Editing a minibinder against an SRPBCC family protein

The target is an SRPBCC family protein from Actinomycetes.

Target sequence: MPTFREFSASRLMPVPVEAVWEIASNPRRNAEWVNNVQRVTQAGPTLDVGQSFEERSIVVGPWTVITRWTLLSSDLHRERTYTGQGFPGVGEVRPFLRFQPMTDAAGREHTHVTYGSSLGLNPVVARLLKGMLTAEFAASLAGLEQLAVRHPAAWGTDEGPA

Starting binder sequence: MEDLRDLLLGPDGGDPEAVYRRFRRFFRELGLENYRLFRLFEKAMRENPEEAEEFAEFMVSVLEAIVETEEEEQ

Predicted starting complex, target first:
């Protein structure tokens, strides 16, 4: 009955991809922008493919669970994919981040970021949760933008196309 | 853990109104009746009670895992 279904949100951010990537690729910073992360409980100084980190993730209001994530793939400035577990009722969860660098006619750098996950969910549960999950990813992207616009790499946009 | 499932789902799997009222009371007593996940359950109960049963089982699983996590932290 459970099938893997993808849920995501996207946001066009007025920053170069380097600014967004540096923040989003560092799991130690996840509590600063990922809406459902209360704190990062275990993360090494770097995260290479095959390595893992842990978070205390918010599920309902003040209640949290421990989630553990492993980086499956990393394509610099294009995509990161993960696998993990710890959310009750869903089994394996496969989050992802996708980045599309863009330059407008004035030469200003933008990044289209998609943040989402594939979840193994009962179709009924998936339909009922879709709006909530999409909103959580969108809120996280808004937080990520707020960090990225303050990143030093965002200040050098006159250096030309990436 | 067994008490939570009995408290919320009870023995009457064919009475969705009773299940909804138990969930509402539980979340209200904790000050959580306005949380989005409960609101989705509330909507499901009104629109499609048969599908809401699957969501209720999911909700109990979430709550049981939360209790288990908090016990491990102690």
């Amino acid at each position: 009955m459970p099938t893997f279904r993808e849920f995501s949100a996207s946001r066009l951010m007025p920053v170069p991809v380097e600014a967004v990537w540096e923040i989003a690729s560092n799991p130690r910073r996840n509590a600063e922008w990922v809406n459902n992360v209360q704190r990062v409980t275990q993360a090494g100084p770097t995260l290479d493919v095959g390595q893992s980190f842990e978070e205390r993730s918010i599920v309902v209001g003040p209640w949290t669970v421990i989630t553990r994530w492993t980086l499956l793939s990393s394509d610099l400035h294009r995509e990161r994919t993960y696998t993990g577990q710890g959310f009750p009722g869903v089994g394996e969860v496969r989050p992802f981040l996708r980045f599309q660098p863009m330059t407008d006619a004035a030469g200003r750098e933008h990044t289209h970021v998609t943040y989402g996950s594939s979840l193994g969910l009962n179709p009924v549960v998936a339909r009922l949760l879709k709006g909530m999950l999409t909103a959580e990813f969108a809120a996280s992207l808004a937080g990520l933008e707020q960090l990225a616009v303050r990143h030093p790499a965002a200040w050098g946009t006159d250096e030309g196309p990436a | 853990m067994e008490d939570l499932r009995d408290l919320l789902l009870g023995p009457d799997g064919g009475d969705p109104e009773a299940v909804y009222r138990r969930f509402r009371r539980f979340f209200r007593e904790l000050g959580l009746e306005n949380y989005r996940l409960f609101r989705l359950f509330e909507k499901a109960m009104r629109e499609n009670p048969e599908e809401a049963e699957e969501f209720a089982e999911f909700m109990v699983s979430v709550l049981e895992a939360i209790v288990e996590t908090e016990e491990e932290e102690q």

Every structure and outcome here comes from a computer model's assessment of the interface, and none is confirmed by experiment.

Q: What does the edit S61D, in the binder's fourth helix, do to the starting design?

A: Predicted binding is about the same, so the starting design stays. The binder's Ser61 only grazes the target's Pro88, and Asp61 brushes both Pro88 and Gly89. The new negative side chain sits beside this target loop without settling against it.

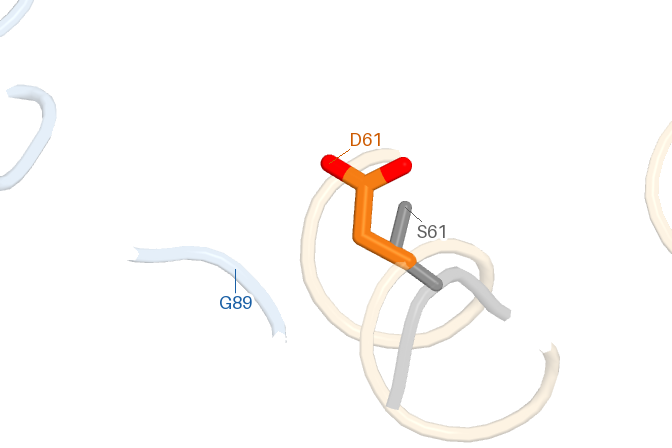
S61D is shown near the target's Gly89, with the old side chain in gray, the new one in orange and the target in blue. Throughout, dashed lines are the polar contacts of just the one model drawn; the text counts only contacts that most of the models share.

Q: How does a variant fare with E51M, in the loop before the fourth helix, and V62Y, within that helix?

A: It is expected to be a weaker binder and is dropped. Beforehand, Glu51 rests against the target's Val124 and forms a salt bridge with its Arg127, while Val62 meets the target's Val59. Methionine cannot keep that charge pairing, and tyrosine may be too bulky for the valine's place. The variant cannot be placed reliably on the target, however, so both ideas are conjecture, and neither edit can be blamed alone.

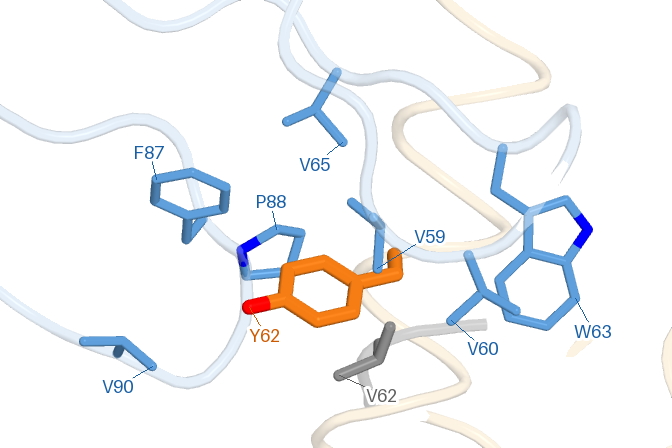
V62Y is shown with target residues including Val59, Val60, Trp63 and Pro88.

Q: What follows from E73P, at the end of the fourth helix?

A: The calculation has no clear preference, and the edit is not kept. Glu73 forms a salt bridge with the target's Arg56, whereas Pro73 has no lasting contact, and the binder's Thr69 also leaves the target's Val65. These contacts near the tip of the helix appear to contribute little.

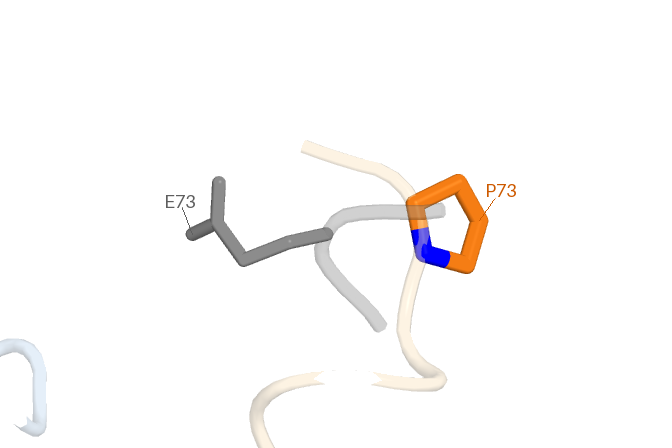
E73P is shown with the old binder laid onto the new pose and no target residue close enough to draw.

Q: What is the effect of E70M, about a turn earlier in the same helix?

A: It is predicted to boost binding, and this variant becomes the best design so far. Glu70 only skims the target's Trp63, but Met70 lies against it. A flexible, nonpolar side chain probably suits the broad indole ring better than a carboxylate does. The gain comes even though the binder's Leu30 and Leu63 lose contact with that tryptophan and its Thr69 leaves the target's Val65.

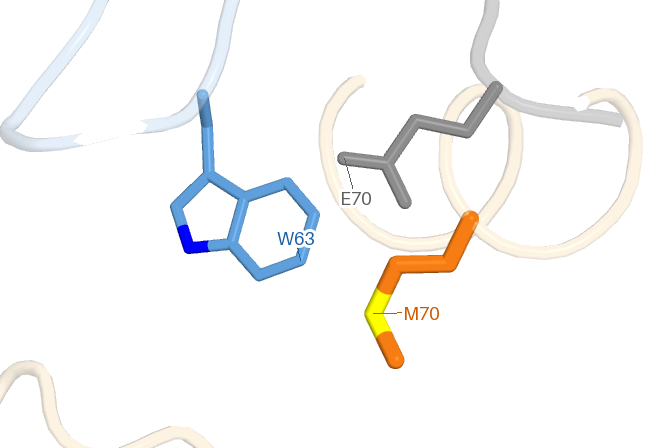
E70M is shown with the target's Trp63.

Q: What happens when the loop edit E51D joins A52V and S61E in the fourth helix?

A: Predicted binding holds level, and none of the edits is adopted. Asp51 preserves the contact with the target's Val124 and the salt bridge to its Arg127, so a shorter acid can do the same job. Position 52 stays off the target, and Glu61, like the serine, only grazes the target's Pro88 and Gly89. Elsewhere, the binder's Leu30 and Ile66 pick up the target's Trp63 and Val59, respectively, while Phe55 parts from the target's Val125.

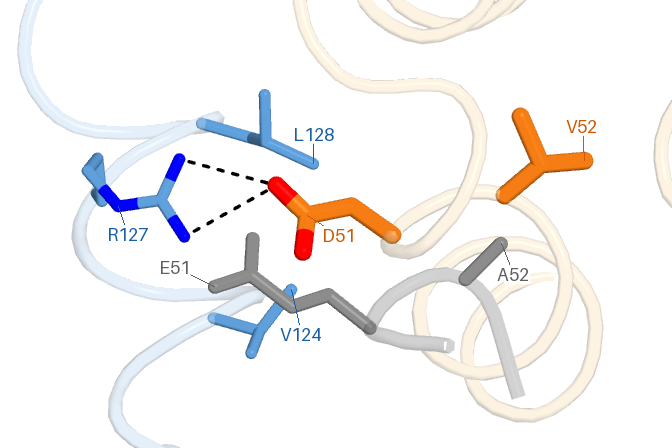
E51D and A52V are shown with the target's Val124, Arg127 and Leu128.

Q: How does the design respond to N48E, in the loop after the third helix, with E72A near the binder's end?

A: There is no clear predicted gain or loss, so both are set aside. Asn48 has no stable partner, while Glu48 forms a salt bridge with the target's Arg127. Position 72 makes no lasting contact either way. The binder's Leu37 loses touch with the target's Met132, which might offset the new charge pair.

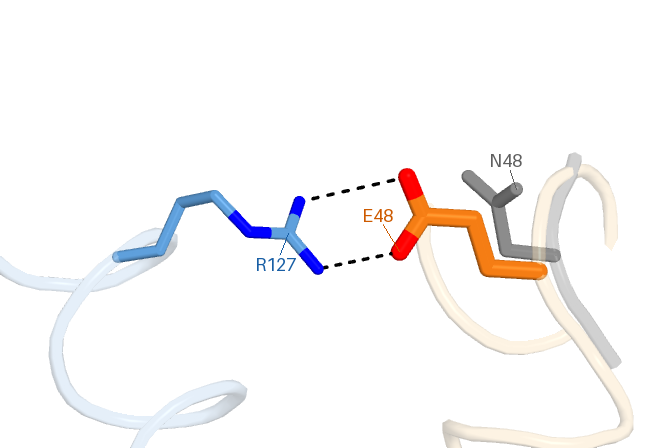
N48E is shown with the target's Arg127.

Q: What does N48E do alone?

A: It is neutral in the calculation and is not retained. This time Glu48, like the asparagine, finds no steady partner on the target. The bridge to the target's Arg127 thus seems easily made and broken, as is common for charged side chains exposed to water.

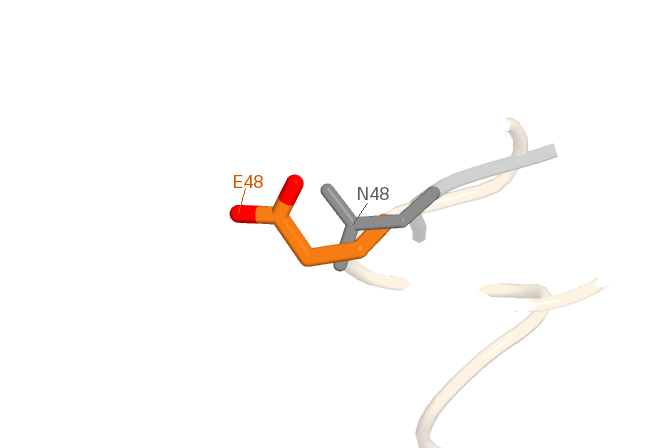
N48E is shown with no target residue close enough to draw.

Q: What comes of pairing E33R, in the loop before the third helix, with S61D?

A: The pair is favored by the calculation, and both edits are carried forward. Asp61 now sits against the target's Gly89, where Ser61 only brushes that loop, and the binder's Leu37 gains contact with the target's Val60. Position 33 has no persistent target contact before or after, though reversing its charge could influence the binder's own loop. Since S61D alone is neutral in the starting design, the gain cannot be assigned to either edit.

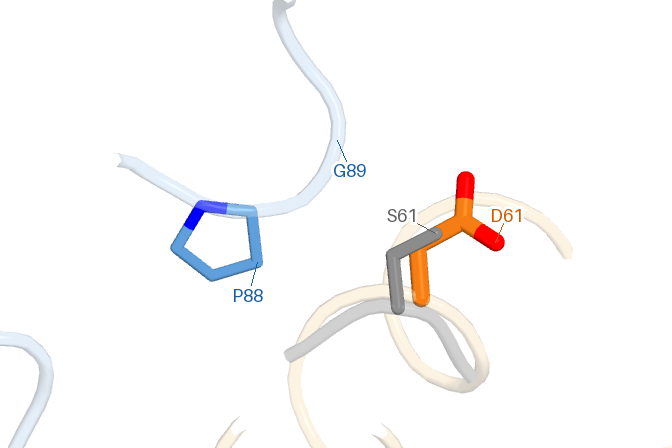
S61D is shown with the target's Pro88 and Gly89.

Q: How does N48E fare alongside F55I and T69A, both in the fourth helix?

A: This variant is a better predicted binder and becomes the best design so far. Phe55 contacts the target's Val125, Leu128 and Leu129, whereas the smaller Ile55 meets its Val124 and Leu128. The binder's Phe41 now reaches the target's Val125 and Leu128, perhaps using the vacated room. Thr69 only skims the target's Thr64, but Ala69 lies against its Trp63, as the binder's Tyr35 now does too.

Glu48 takes over the salt bridge to the target's Arg127 from the binder's Glu51, and Glu54 leaves the target's Val124. A closer nonpolar fit is a plausible cause of the gain, but the edits share the credit.

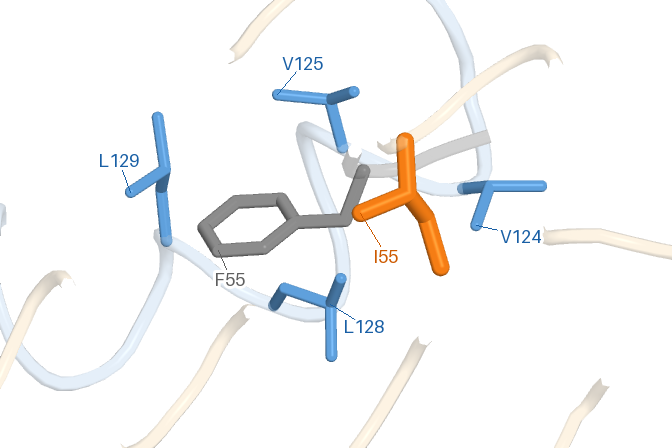
F55I is shown with the target's Val124, Val125, Leu128 and Leu129.

Q: What results from L40I, in the third helix, together with E51D?

A: Expected binding hardly moves, and the pair is left behind. Ile40 keeps the leucine's contact with the target's Leu128 and adds its Met132. Asp51 stays against the target's Val124 and restores a salt bridge to its Arg127. Additional contacts do not necessarily make a better predicted binder.

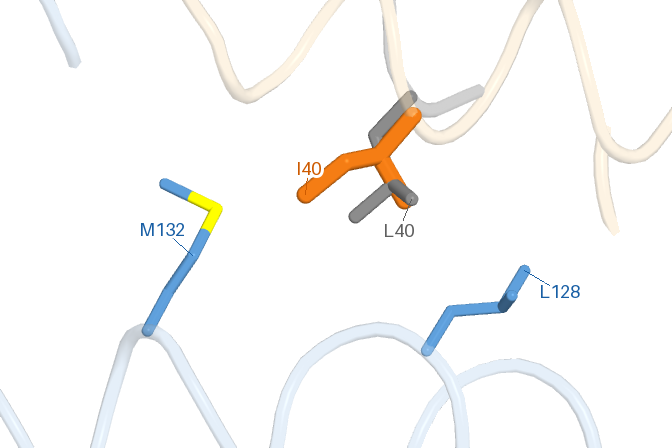
L40I is shown with the target's Leu128 and Met132.

Q: What if two binder acids become neutral amides, through E51N and E73Q?

A: The prediction is essentially unchanged, so the acids stay. Asn51 leans on the target's Val124 just as Glu51 does, suggesting that this contact needs no charge. Gln73 lightly touches the target's Pro62 and Trp63, where Glu73 has no stable contact, and the binder's Glu54 stops resting on the target's Asn122.

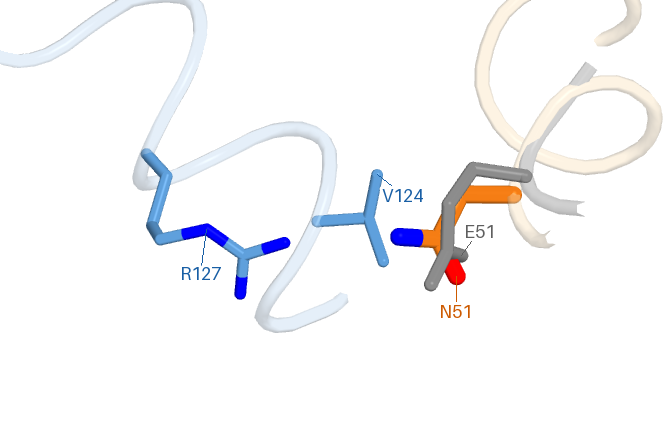
E51N is shown with the target's Val124 and Arg127.

Q: How does A44Y, which puts a large ring on the third helix, affect the design?

A: The calculation rates it about even, and alanine remains. Ala44 contacts the target's Leu128. Tyr44 does so too, while also lying along the target's Arg127 and hydrogen bonding to its backbone. However, the binder's Phe41 loses the target's Val125 and Leu128, and Tyr35 loses the target's Pro62, so the ring may simply trade existing contacts for new ones.

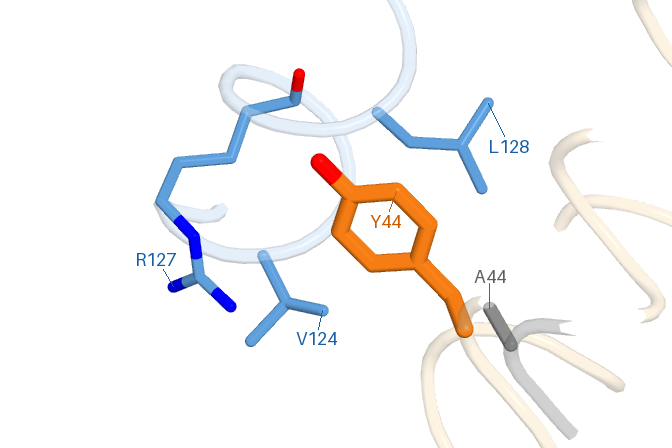
A44Y is shown with the target's Val124, Arg127 and Leu128.

Q: What is the result of L37V, earlier in the third helix?

A: Predicted binding is much as before, and leucine is retained. Both side chains contact the target's Val60 and Met132, linking a target strand to a target helix. The position appears to tolerate a somewhat shorter nonpolar residue.

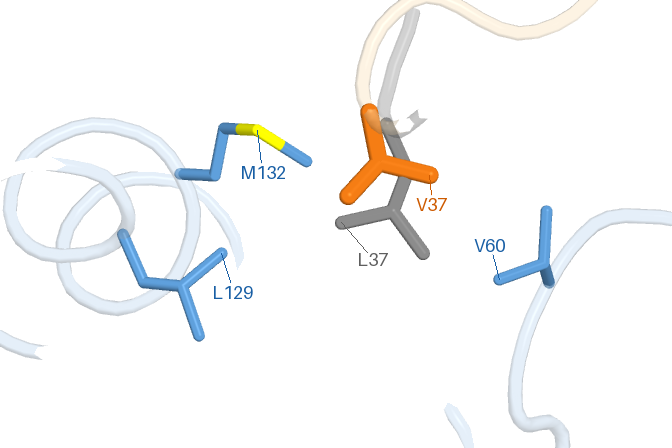
L37V is shown with the target's Val60, Leu129 and Met132.

Q: What do L40I and A44G in the third helix do when combined with M59S in the fourth?

A: They make no appreciable difference to the prediction and are not taken up. Ile40 again adds the target's Met132, while Gly44, lacking alanine's methyl group, scarcely reaches the target's Leu128. Position 59 stays out of the interface. The binder's Leu37 gains the target's Leu129 and Phe58 gains the target's Val90 and Leu121, but Phe41 loses the target's Leu128. These shifts may roughly cancel.

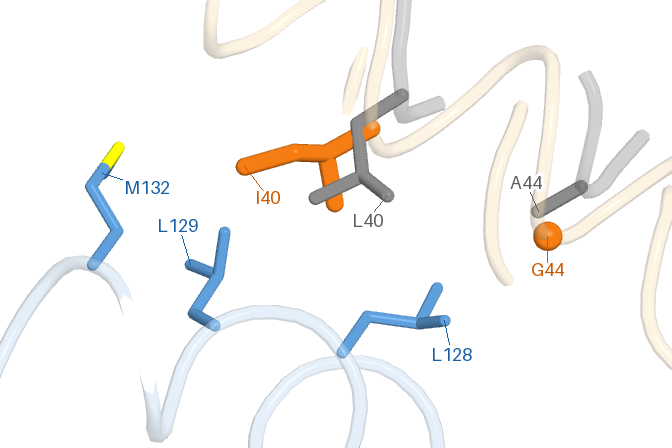
L40I and A44G are shown with the target's Leu128, Leu129 and Met132.

Q: How does M70I, in the fourth helix, compare with the best design so far?

A: It is an equally good predicted binder, or nearly so, and methionine stays. Ile70 rests on the target's Trp63 as Met70 does. Taken with E70M, this suggests that nonpolar character matters more here than exact shape.

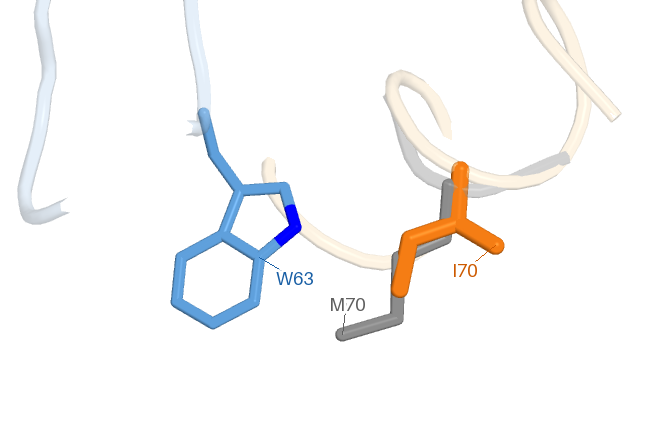
M70I is shown with the target's Trp63.

Q: What happens when L40I is paired with I66V in the fourth helix?

A: The result is a predicted gain, and both edits are kept. Ile40 contacts the target's Leu128 and Met132, where leucine meets only Leu128. Val66 stays on the target's Trp63 but gives up the isoleucine's contact with its Val60. Ile40 makes the same contacts in the earlier neutral variants, so they are not a sufficient explanation. The smaller residue at 66 may let the helix settle, or the earlier companion edits may mask a benefit of Ile40.

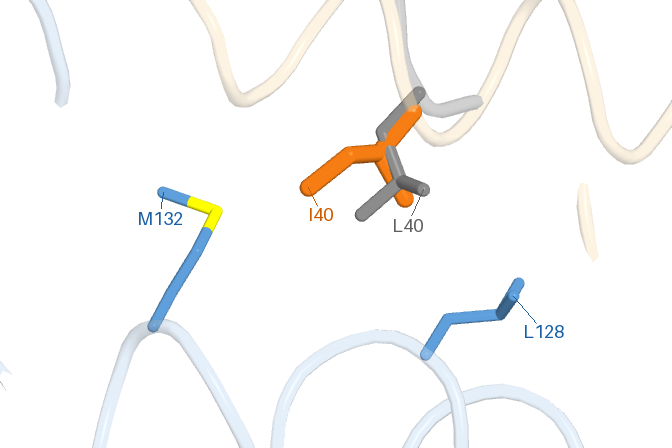
L40I is shown with the target's Leu128 and Met132.

Q: What is the effect of N34R, in the loop before the third helix, with M45L inside that helix?

A: The variant is expected to be a stronger binder and becomes the best design so far. Neither position holds a lasting contact with the target before or after, so the contacts do not explain the result. An indirect effect on the binder's shape or charge is possible.

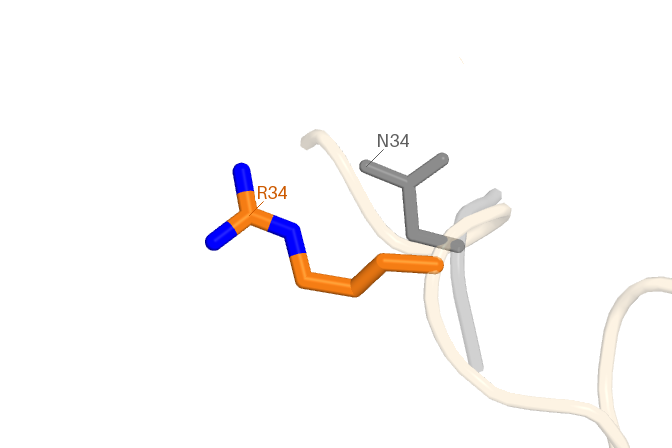
N34R is shown with no target residue close enough to draw.

Q: How do E51D and A52V, where the fourth helix begins, fare in this setting?

A: They leave predicted binding about where it is and are not adopted. Asp51 touches the target's Val124 as Glu51 does, and neither alanine nor valine at position 52 engages the target. Once more, the length of the acid at 51 seems unimportant.

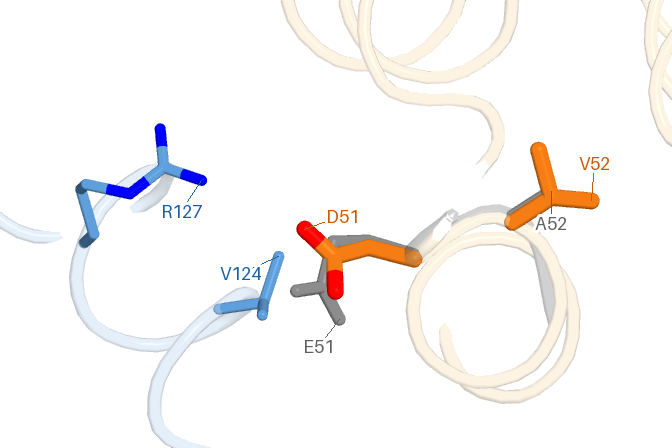
E51D and A52V are shown with the target's Val124 and Arg127.

Q: What about L4V in the first helix together with E72A in the fourth?

A: The calculation shows no real change, and neither edit is kept. Both positions lack a stable target contact with either side chain, which is consistent with the flat result.

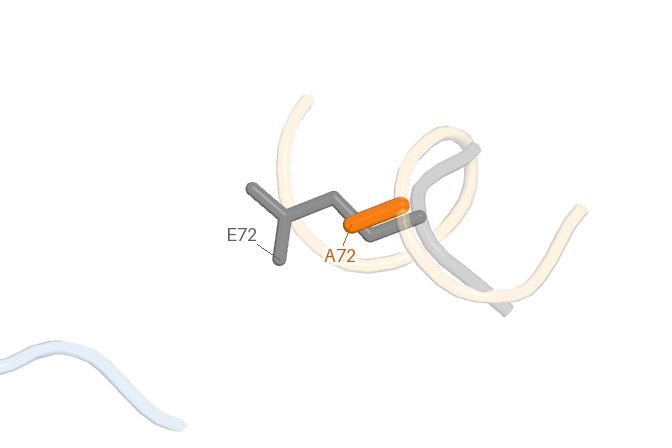
E72A is shown with no target residue close enough to draw.

The best design overall is the variant that adds N34R and M45L to the retained edits E70M, E33R, S61D, N48E, F55I, T69A, L40I and I66V. It is a far better predicted binder than the starting design, and its interface is modelled with confidence.

Final binder sequence: MEDLRDLLLGPDGGDPEAVYRRFRRFFRELGLRRYRLFRIFEKALREEPEEAEEIAEFMVDVLEAVVEAMEEEQ

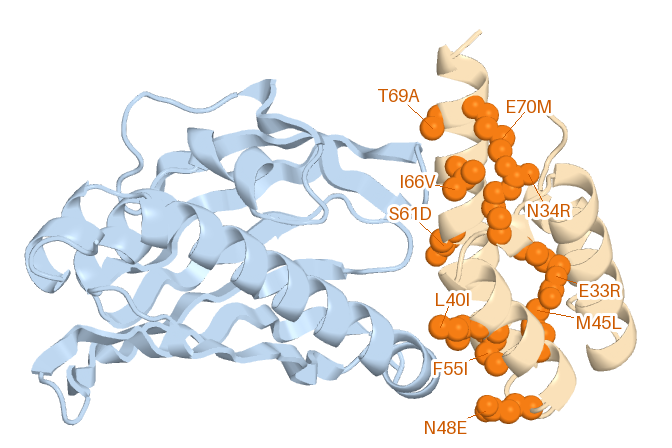
The whole final complex is shown with the target in pale blue, the binder in pale orange and the side chains that differ from the start as orange spheres.

The predictions favor a binder that covers two largely nonpolar patches on this target. One runs from the target's Val60 to Trp63. The binder's Tyr35 lies along it, Leu37 and Phe38 cover the valine, and Leu32, Val66, Ala69 and Met70 gather around the tryptophan. The clearest single lesson is at binder position 70, where methionine is favored over glutamate and isoleucine serves about as well.

The other patch is the target helix bearing Val124, Val125, Leu128, Leu129 and Met132. It is met chiefly by the binder's aliphatic Leu37, Ile40, Ala44 and Ile55 and its aromatic Phe41 and Phe58. Around the edges, the favored design uses acids: Glu48 pairs with the target's Arg127, Glu54 hydrogen bonds to its Asn122, and Asp61 rests on its Pro88 and Gly89. Smaller side chains at binder positions 55, 66 and 69 are favored only as parts of combined edits, as are Arg33, Arg34 and Leu45 outside the interface.

The calculation argues against combining methionine at binder position 51 with tyrosine at 62. It also offers little reward for an extra salt bridge at the rim, for edits at positions 72 and 73, or for a large ring at 44 that gains contacts while its neighbors lose theirs.